Scientist: We start with a 74-residue minibinder against a Mesorhizobium DNA-binding protein with a helix-turn-helix domain. How does it sit?

The target sequence, possibly just one domain, is MGNEILPLLCPDWRTATLVIDAEDGTVAFANSPCIEMLRRKRPARLVRGRLAFDSPDLDRRFHIELSRLLSTGRESAFLFERDVASDTWLSVSIRNGQGFFRDAIHTGLGAAYGPSLMVVELFIRGEGIDALAFATFATTASLSKAEAQLVDAIAAGNSLQRAAESREVAISTVRQRMKSILSKTGCRTQSELIHLVLSLCPRRSN

The starting design is GREERRRRFREARERLEREARELAESGASGAAAEEAEVRKQLKLMMAEALRRALEIDDEEFYAMMDRFVDFLAQ

Colleague: It has three helices, and its placement on the target is uncertain, so no contacts can be assigned. All structures and binding changes here are computed by a model that judges predicted interfaces, not measured.

Scientist: The first trial is F61G, in the binder's third helix. What happens?

Colleague: Phe61 has no known partner, and the mutation gives a predicted loss. Placement stays uncertain. Glycine removes a large hydrophobic group and tends to destabilize helices, and either could matter.

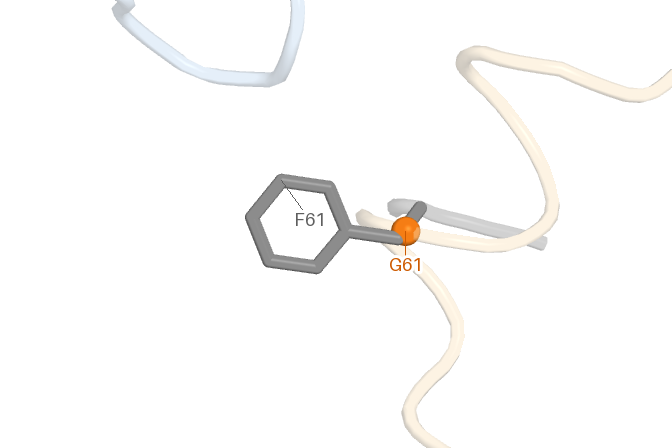
F61G in overlay, with no target residue close enough to draw; close-ups show old side chains gray, new ones orange and target residues blue. The close-ups each come from a single predicted structure, whose polar contacts are dashed; the description keeps to bonds found in a majority of the models.

Scientist: And F61E at the same position?

Colleague: Predicted binding is weaker, still without a reliable placement. Glutamate suits helices better than glycine, so the shared problem may be losing the hydrophobic ring.

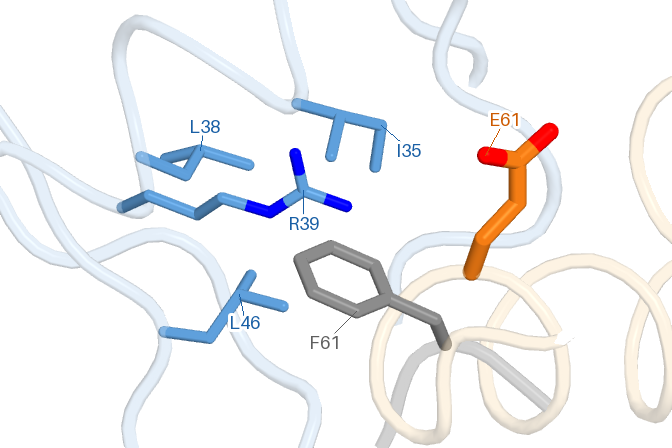
F61E with target residues Ile35, Leu38, Arg39 and Leu46.

Scientist: What about M45Q, in the second helix?

Colleague: Met45's contacts are unknown, and predicted affinity is about unchanged. Glutamine is similar in length and uncharged, but with neither version settled on the target, this says little.

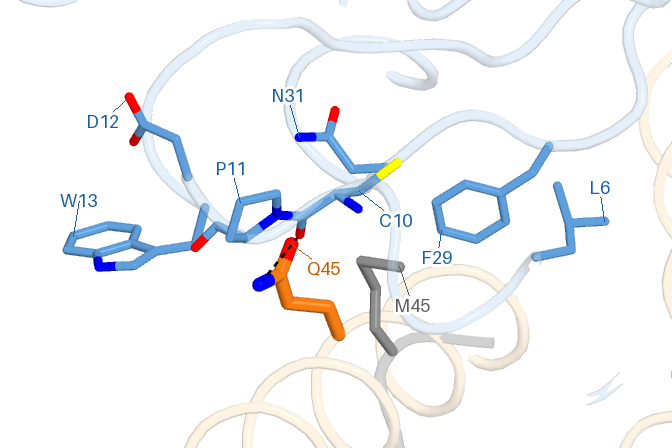
M45Q with target residues including Trp13, Phe29 and Asn31.

Scientist: E19I puts a hydrophobic residue in the first helix. How does it fare?

Colleague: Glu19 has no assignable partner. The mutation is predicted to weaken binding, and with placement unresolved, no contacts explain why.

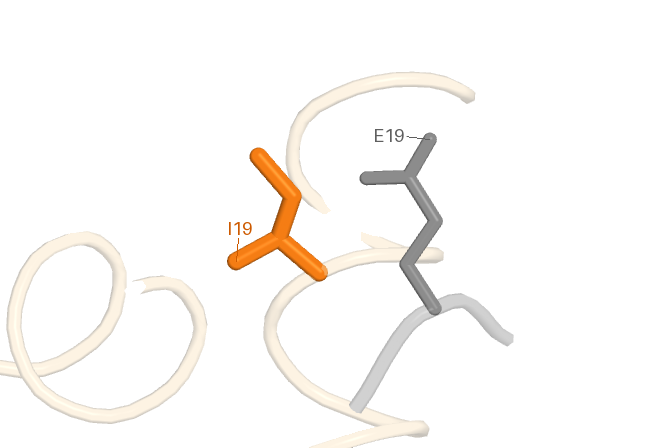
E19I in overlay, with no target residue close enough to draw.

Scientist: What does E48F+F68W do, in the second and third helices?

Colleague: Neither original residue has defined contacts. Together the mutations are expected to reduce affinity. The extra aromatic bulk brings no clear placement, and their effects can't be separated.

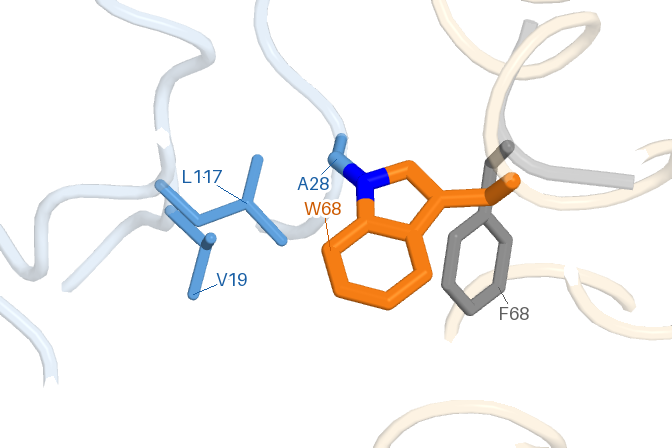
F68W in overlay, with target residues Val19, Ala28 and Leu117.

Scientist: And L42F+F68P, in those same helices?

Colleague: Leu42's partners are as uncertain as Phe68's. This is a predicted loss, again with no settled position. Proline may disrupt the third helix, though L42F could also contribute.

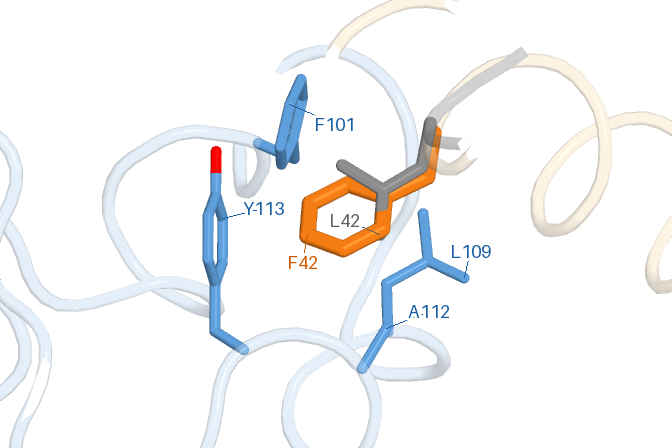
L42F in overlay, with target residues Phe101, Leu109, Ala112 and Tyr113.

Scientist: What about I56F, in the second helix?

Colleague: Ile56 has no established contacts, and predicted affinity decreases. The variant can't be placed reliably either, so the cause is unclear.

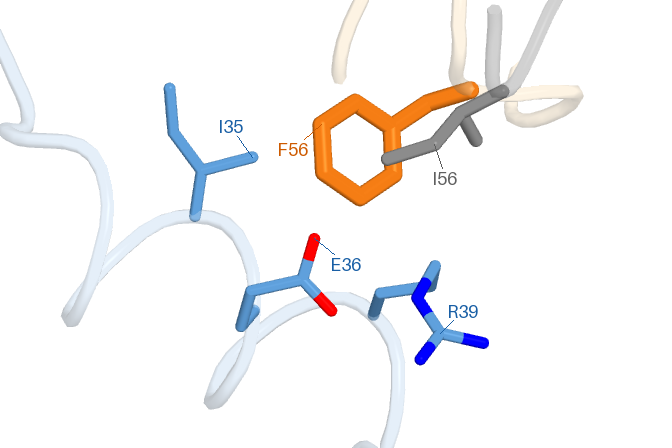
I56F with target residues Ile35, Glu36 and Arg39.

Scientist: Next is G1S+E60V, at the N-terminus and in the third helix. What changes?

Colleague: Neither Gly1 nor Glu60 has a known partner. The pair gives a large predicted gain and becomes the working design. The binder now has a defined position, with Val60 against Leu46 in a target strand and Ser1 making no lasting contact. Valine plausibly suits that leucine better than a carboxylate, which is costly to bury, but neither mutation is tested alone.

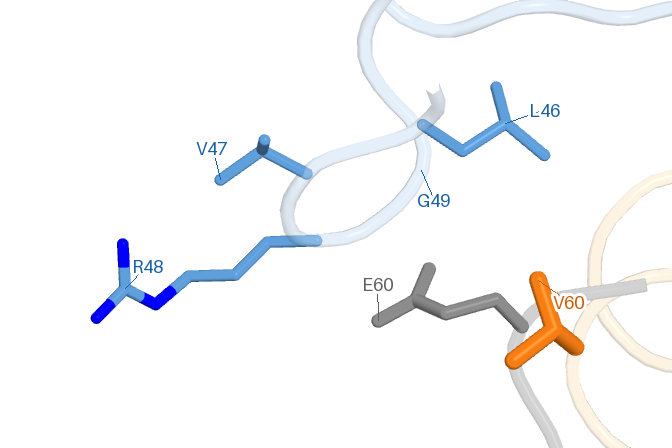
E60V with target residues Leu46, Val47, Arg48 and Gly49.

Scientist: From that design, what does A24S do in the first helix?

Colleague: Ala24 makes no consistent contact with the target, yet predicted binding is much weaker and the placement becomes uncertain. Contacts don't explain this. Serine is more polar and less helix-friendly, so it may disturb the binder's own fold.

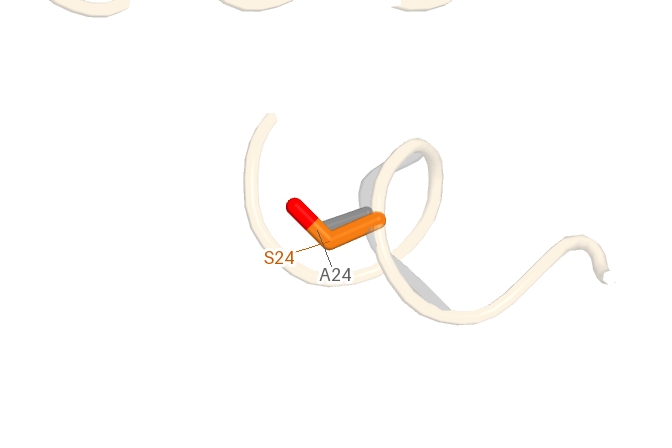
A24S in overlay, with no target residue close enough to draw.

Scientist: How about R67A+F68A, in the third helix?

Colleague: Arg67 hydrogen-bonds to the backbone of the target's Ala112 and rests against its Tyr113. Phe68 lies on the target's Phe29 and Leu109, and its backbone hydrogen-bonds to Tyr113. The result is a large predicted loss, with no dependable placement. Two alanines probably can't cover that surface, though this trial can't apportion the effect.

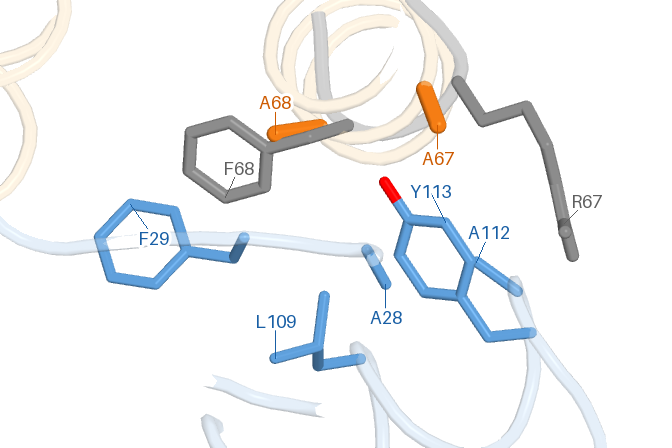
R67A+F68A in overlay, with target residues including Phe29, Leu109, Ala112 and Tyr113.

Scientist: And M45R, back in the second helix?

Colleague: In the working design, Met45 sits against the target's Phe29 and Asn31. Predicted affinity decreases sharply, and the binder loses its defined position. A charge may be hard to accommodate in this partly hydrophobic spot. The glutamine tolerated earlier is neutral, and that design has no settled interface to lose.

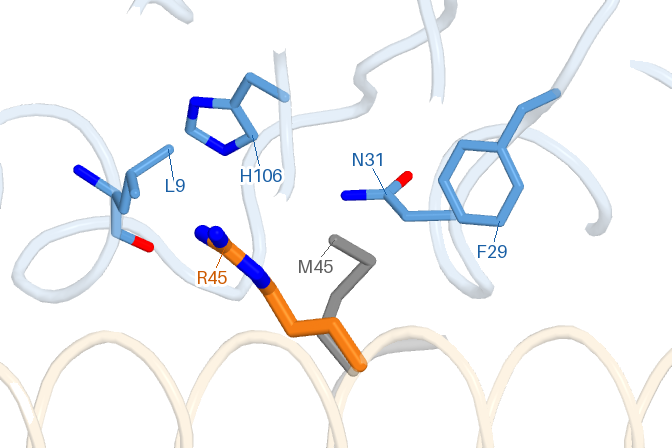
M45R in overlay, with target residues Leu9, Phe29, Asn31 and His106.

Scientist: What about R13M, in the first helix?

Colleague: Arg13 has no steady partner on the target. The mutation is predicted to strengthen binding and joins the working design. Met13 has no steady partner either, so any benefit is presumably indirect, perhaps through the binder's own packing or charge.

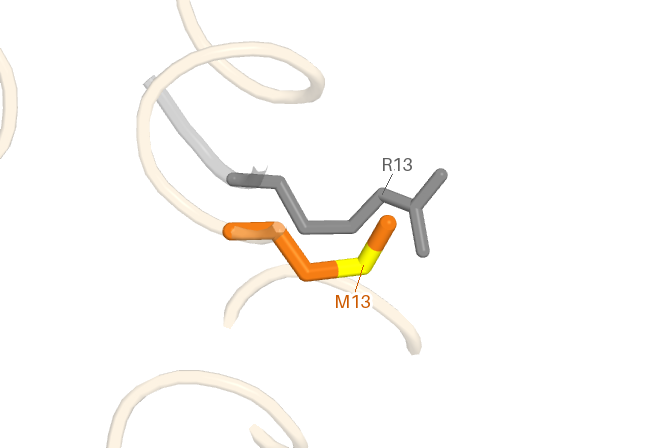
R13M, with no target residue close enough to draw.

Scientist: V38L adds one carbon in the second helix. What follows?

Colleague: Val38 touches the target's Leu6. The swap is expected to reduce affinity greatly, leaving the placement unresolved. Both side chains are hydrophobic, so shape is the likelier issue: leucine reaches farther and may crowd the site.

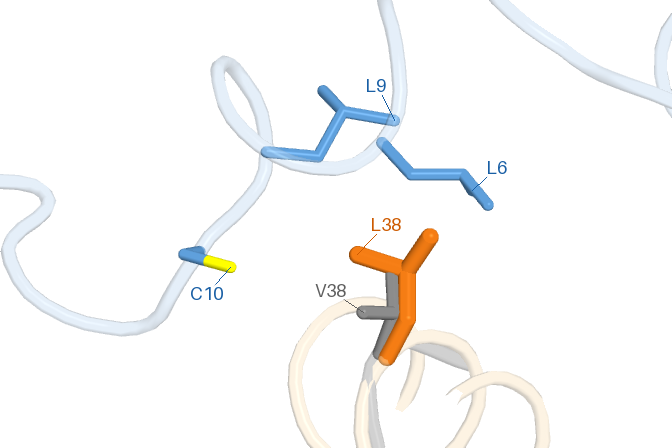
V38L in overlay, with target residues Leu6, Leu9 and Cys10.

Scientist: And F68L on its own?

Colleague: Phe68 bridges the target's Phe29 and Leu109, with its backbone bonded to Tyr113. Leucine gives a large predicted loss and no trustworthy placement. Hydrophobicity alone seems insufficient, and the flat ring probably fits in a way a branched chain can't.

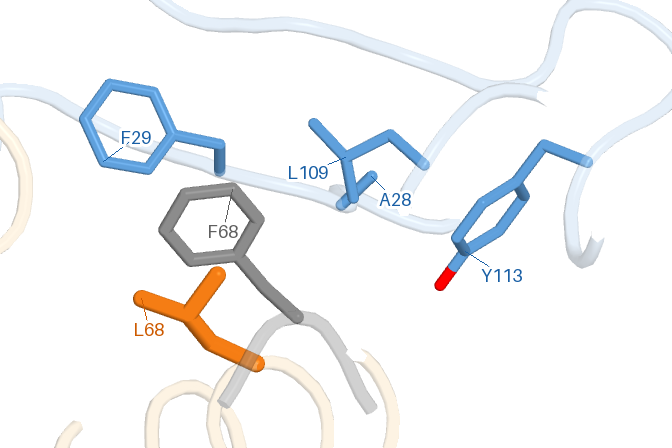
F68L with target residues Ala28, Phe29, Leu109 and Tyr113.

Scientist: R67E reverses a charge. How does that come out?

Colleague: Arg67 engages the target's Ala112 backbone and Tyr113. With glutamate, predicted binding is far weaker and the position uncertain. Glutamate is shorter and can't donate a hydrogen bond to a backbone carbonyl, which may explain it.

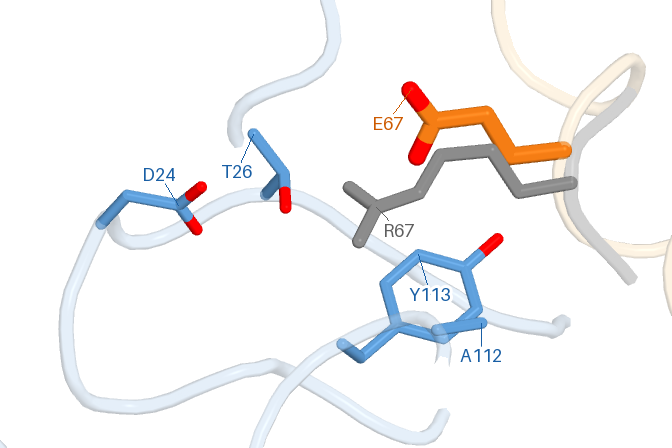
R67E in overlay, with target residues Asp24, Thr26, Ala112 and Tyr113.

Scientist: What does R67A alone do to the same starting contacts?

Colleague: It is predicted to weaken binding greatly, again with no clear placement. So the loss needs neither a negative charge nor a change at Phe68. Arginine's reach and hydrogen bonding are probably what both replacements lack.

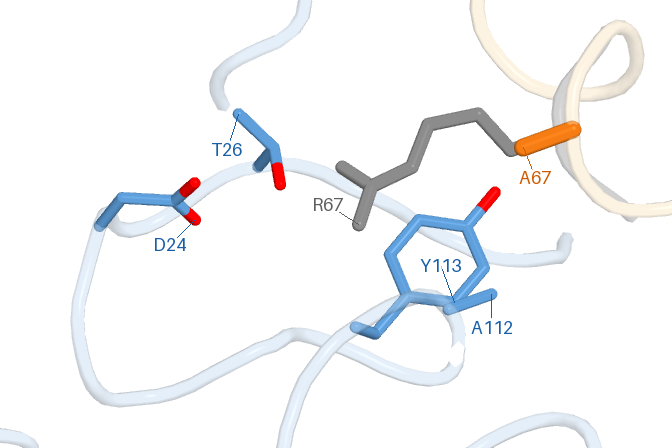
R67A in overlay, with target residues Asp24, Thr26, Ala112 and Tyr113.

Scientist: How about R52G+F68Y?

Colleague: Arg52, in the second helix, lies against the target's Ile35 and forms a salt bridge with its Glu36, close to its like-charged Arg39. Phe68 has the contacts described before. Predicted affinity decreases steeply, and the placement is lost. Glycine gives up the salt bridge and may loosen the helix, while tyrosine brings a hydroxyl to a hydrophobic patch. Either or both could be responsible.

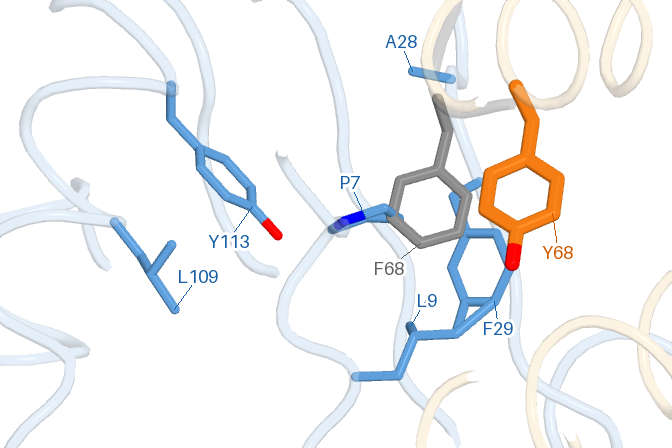
F68Y with target residues including Phe29, Leu109 and Tyr113.

Scientist: And M65L, in the third helix?

Colleague: Met65 rests on the target's Phe29. The mutation is expected to enhance affinity and is carried into the working design. Leu65 keeps the same partner, so no new contact explains it. Leucine is less flexible and may fit the ring more snugly.

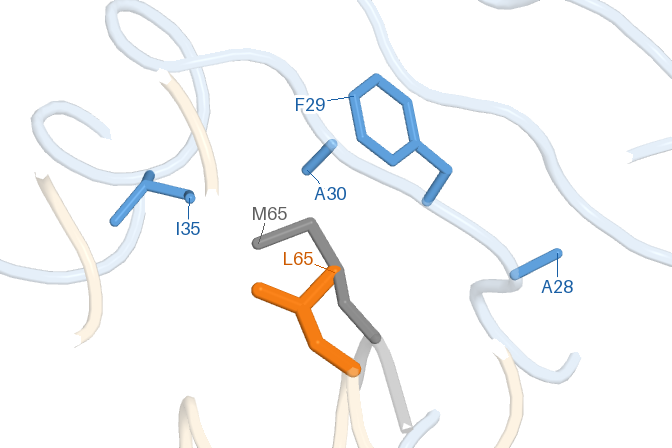
M65L with target residues Ala28, Phe29, Ala30 and Ile35.

Scientist: Which design comes out best overall?

Colleague: The one carrying G1S+R13M+E60V+M65L. Its predicted binding is far stronger than the starting design's, and its interface is modelled with confidence.

Its sequence is SREERRRRFREAMERLEREARELAESGASGAAAEEAEVRKQLKLMMAEALRRALEIDDEVFYAMLDRFVDFLAQ

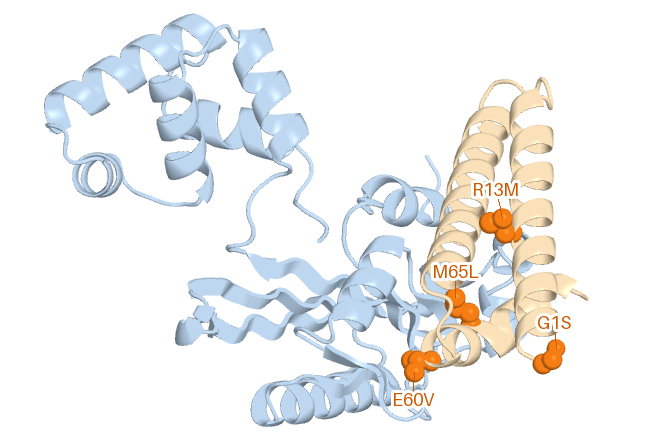
The final complex, with the target pale blue, the binder pale orange and side chains that differ from the start as orange spheres.

Scientist: So what does this target want from a binder?

Colleague: The predictions favor a largely hydrophobic face built from the second and third helices. At its center, the binder's Met45, Met46, Ala49, Leu65 and Phe68 surround Phe29 on a target strand. The binder's Val60, Phe61 and Met64 meet the target's Leu46, with the latter two also reaching its Ile35. On another side, the binder's Val38 now touches the target's Leu8, while Leu42 and Met45 meet its Trp13. The binder's Phe71 covers the target's Gly108 and Ala112.

Two binder arginines add polar contacts. Arg67 bonds to the target's Ala112 backbone and has support from single mutations. Arg52 pairs with the target's Glu36 but is never changed alone.

For side chains, the predictions favor phenylalanine at binder positions 61 and 68, arginine at 67, leucine at 65, and valine at 38 and probably 60. Away from the interface, they favor Met13 and Ala24. They disfavor a positive charge at 45, glycine or glutamate at 61, a shorter side chain at 67, and leucine at 38 or 68, where even a hydrophobic replacement seems to need the matching shape.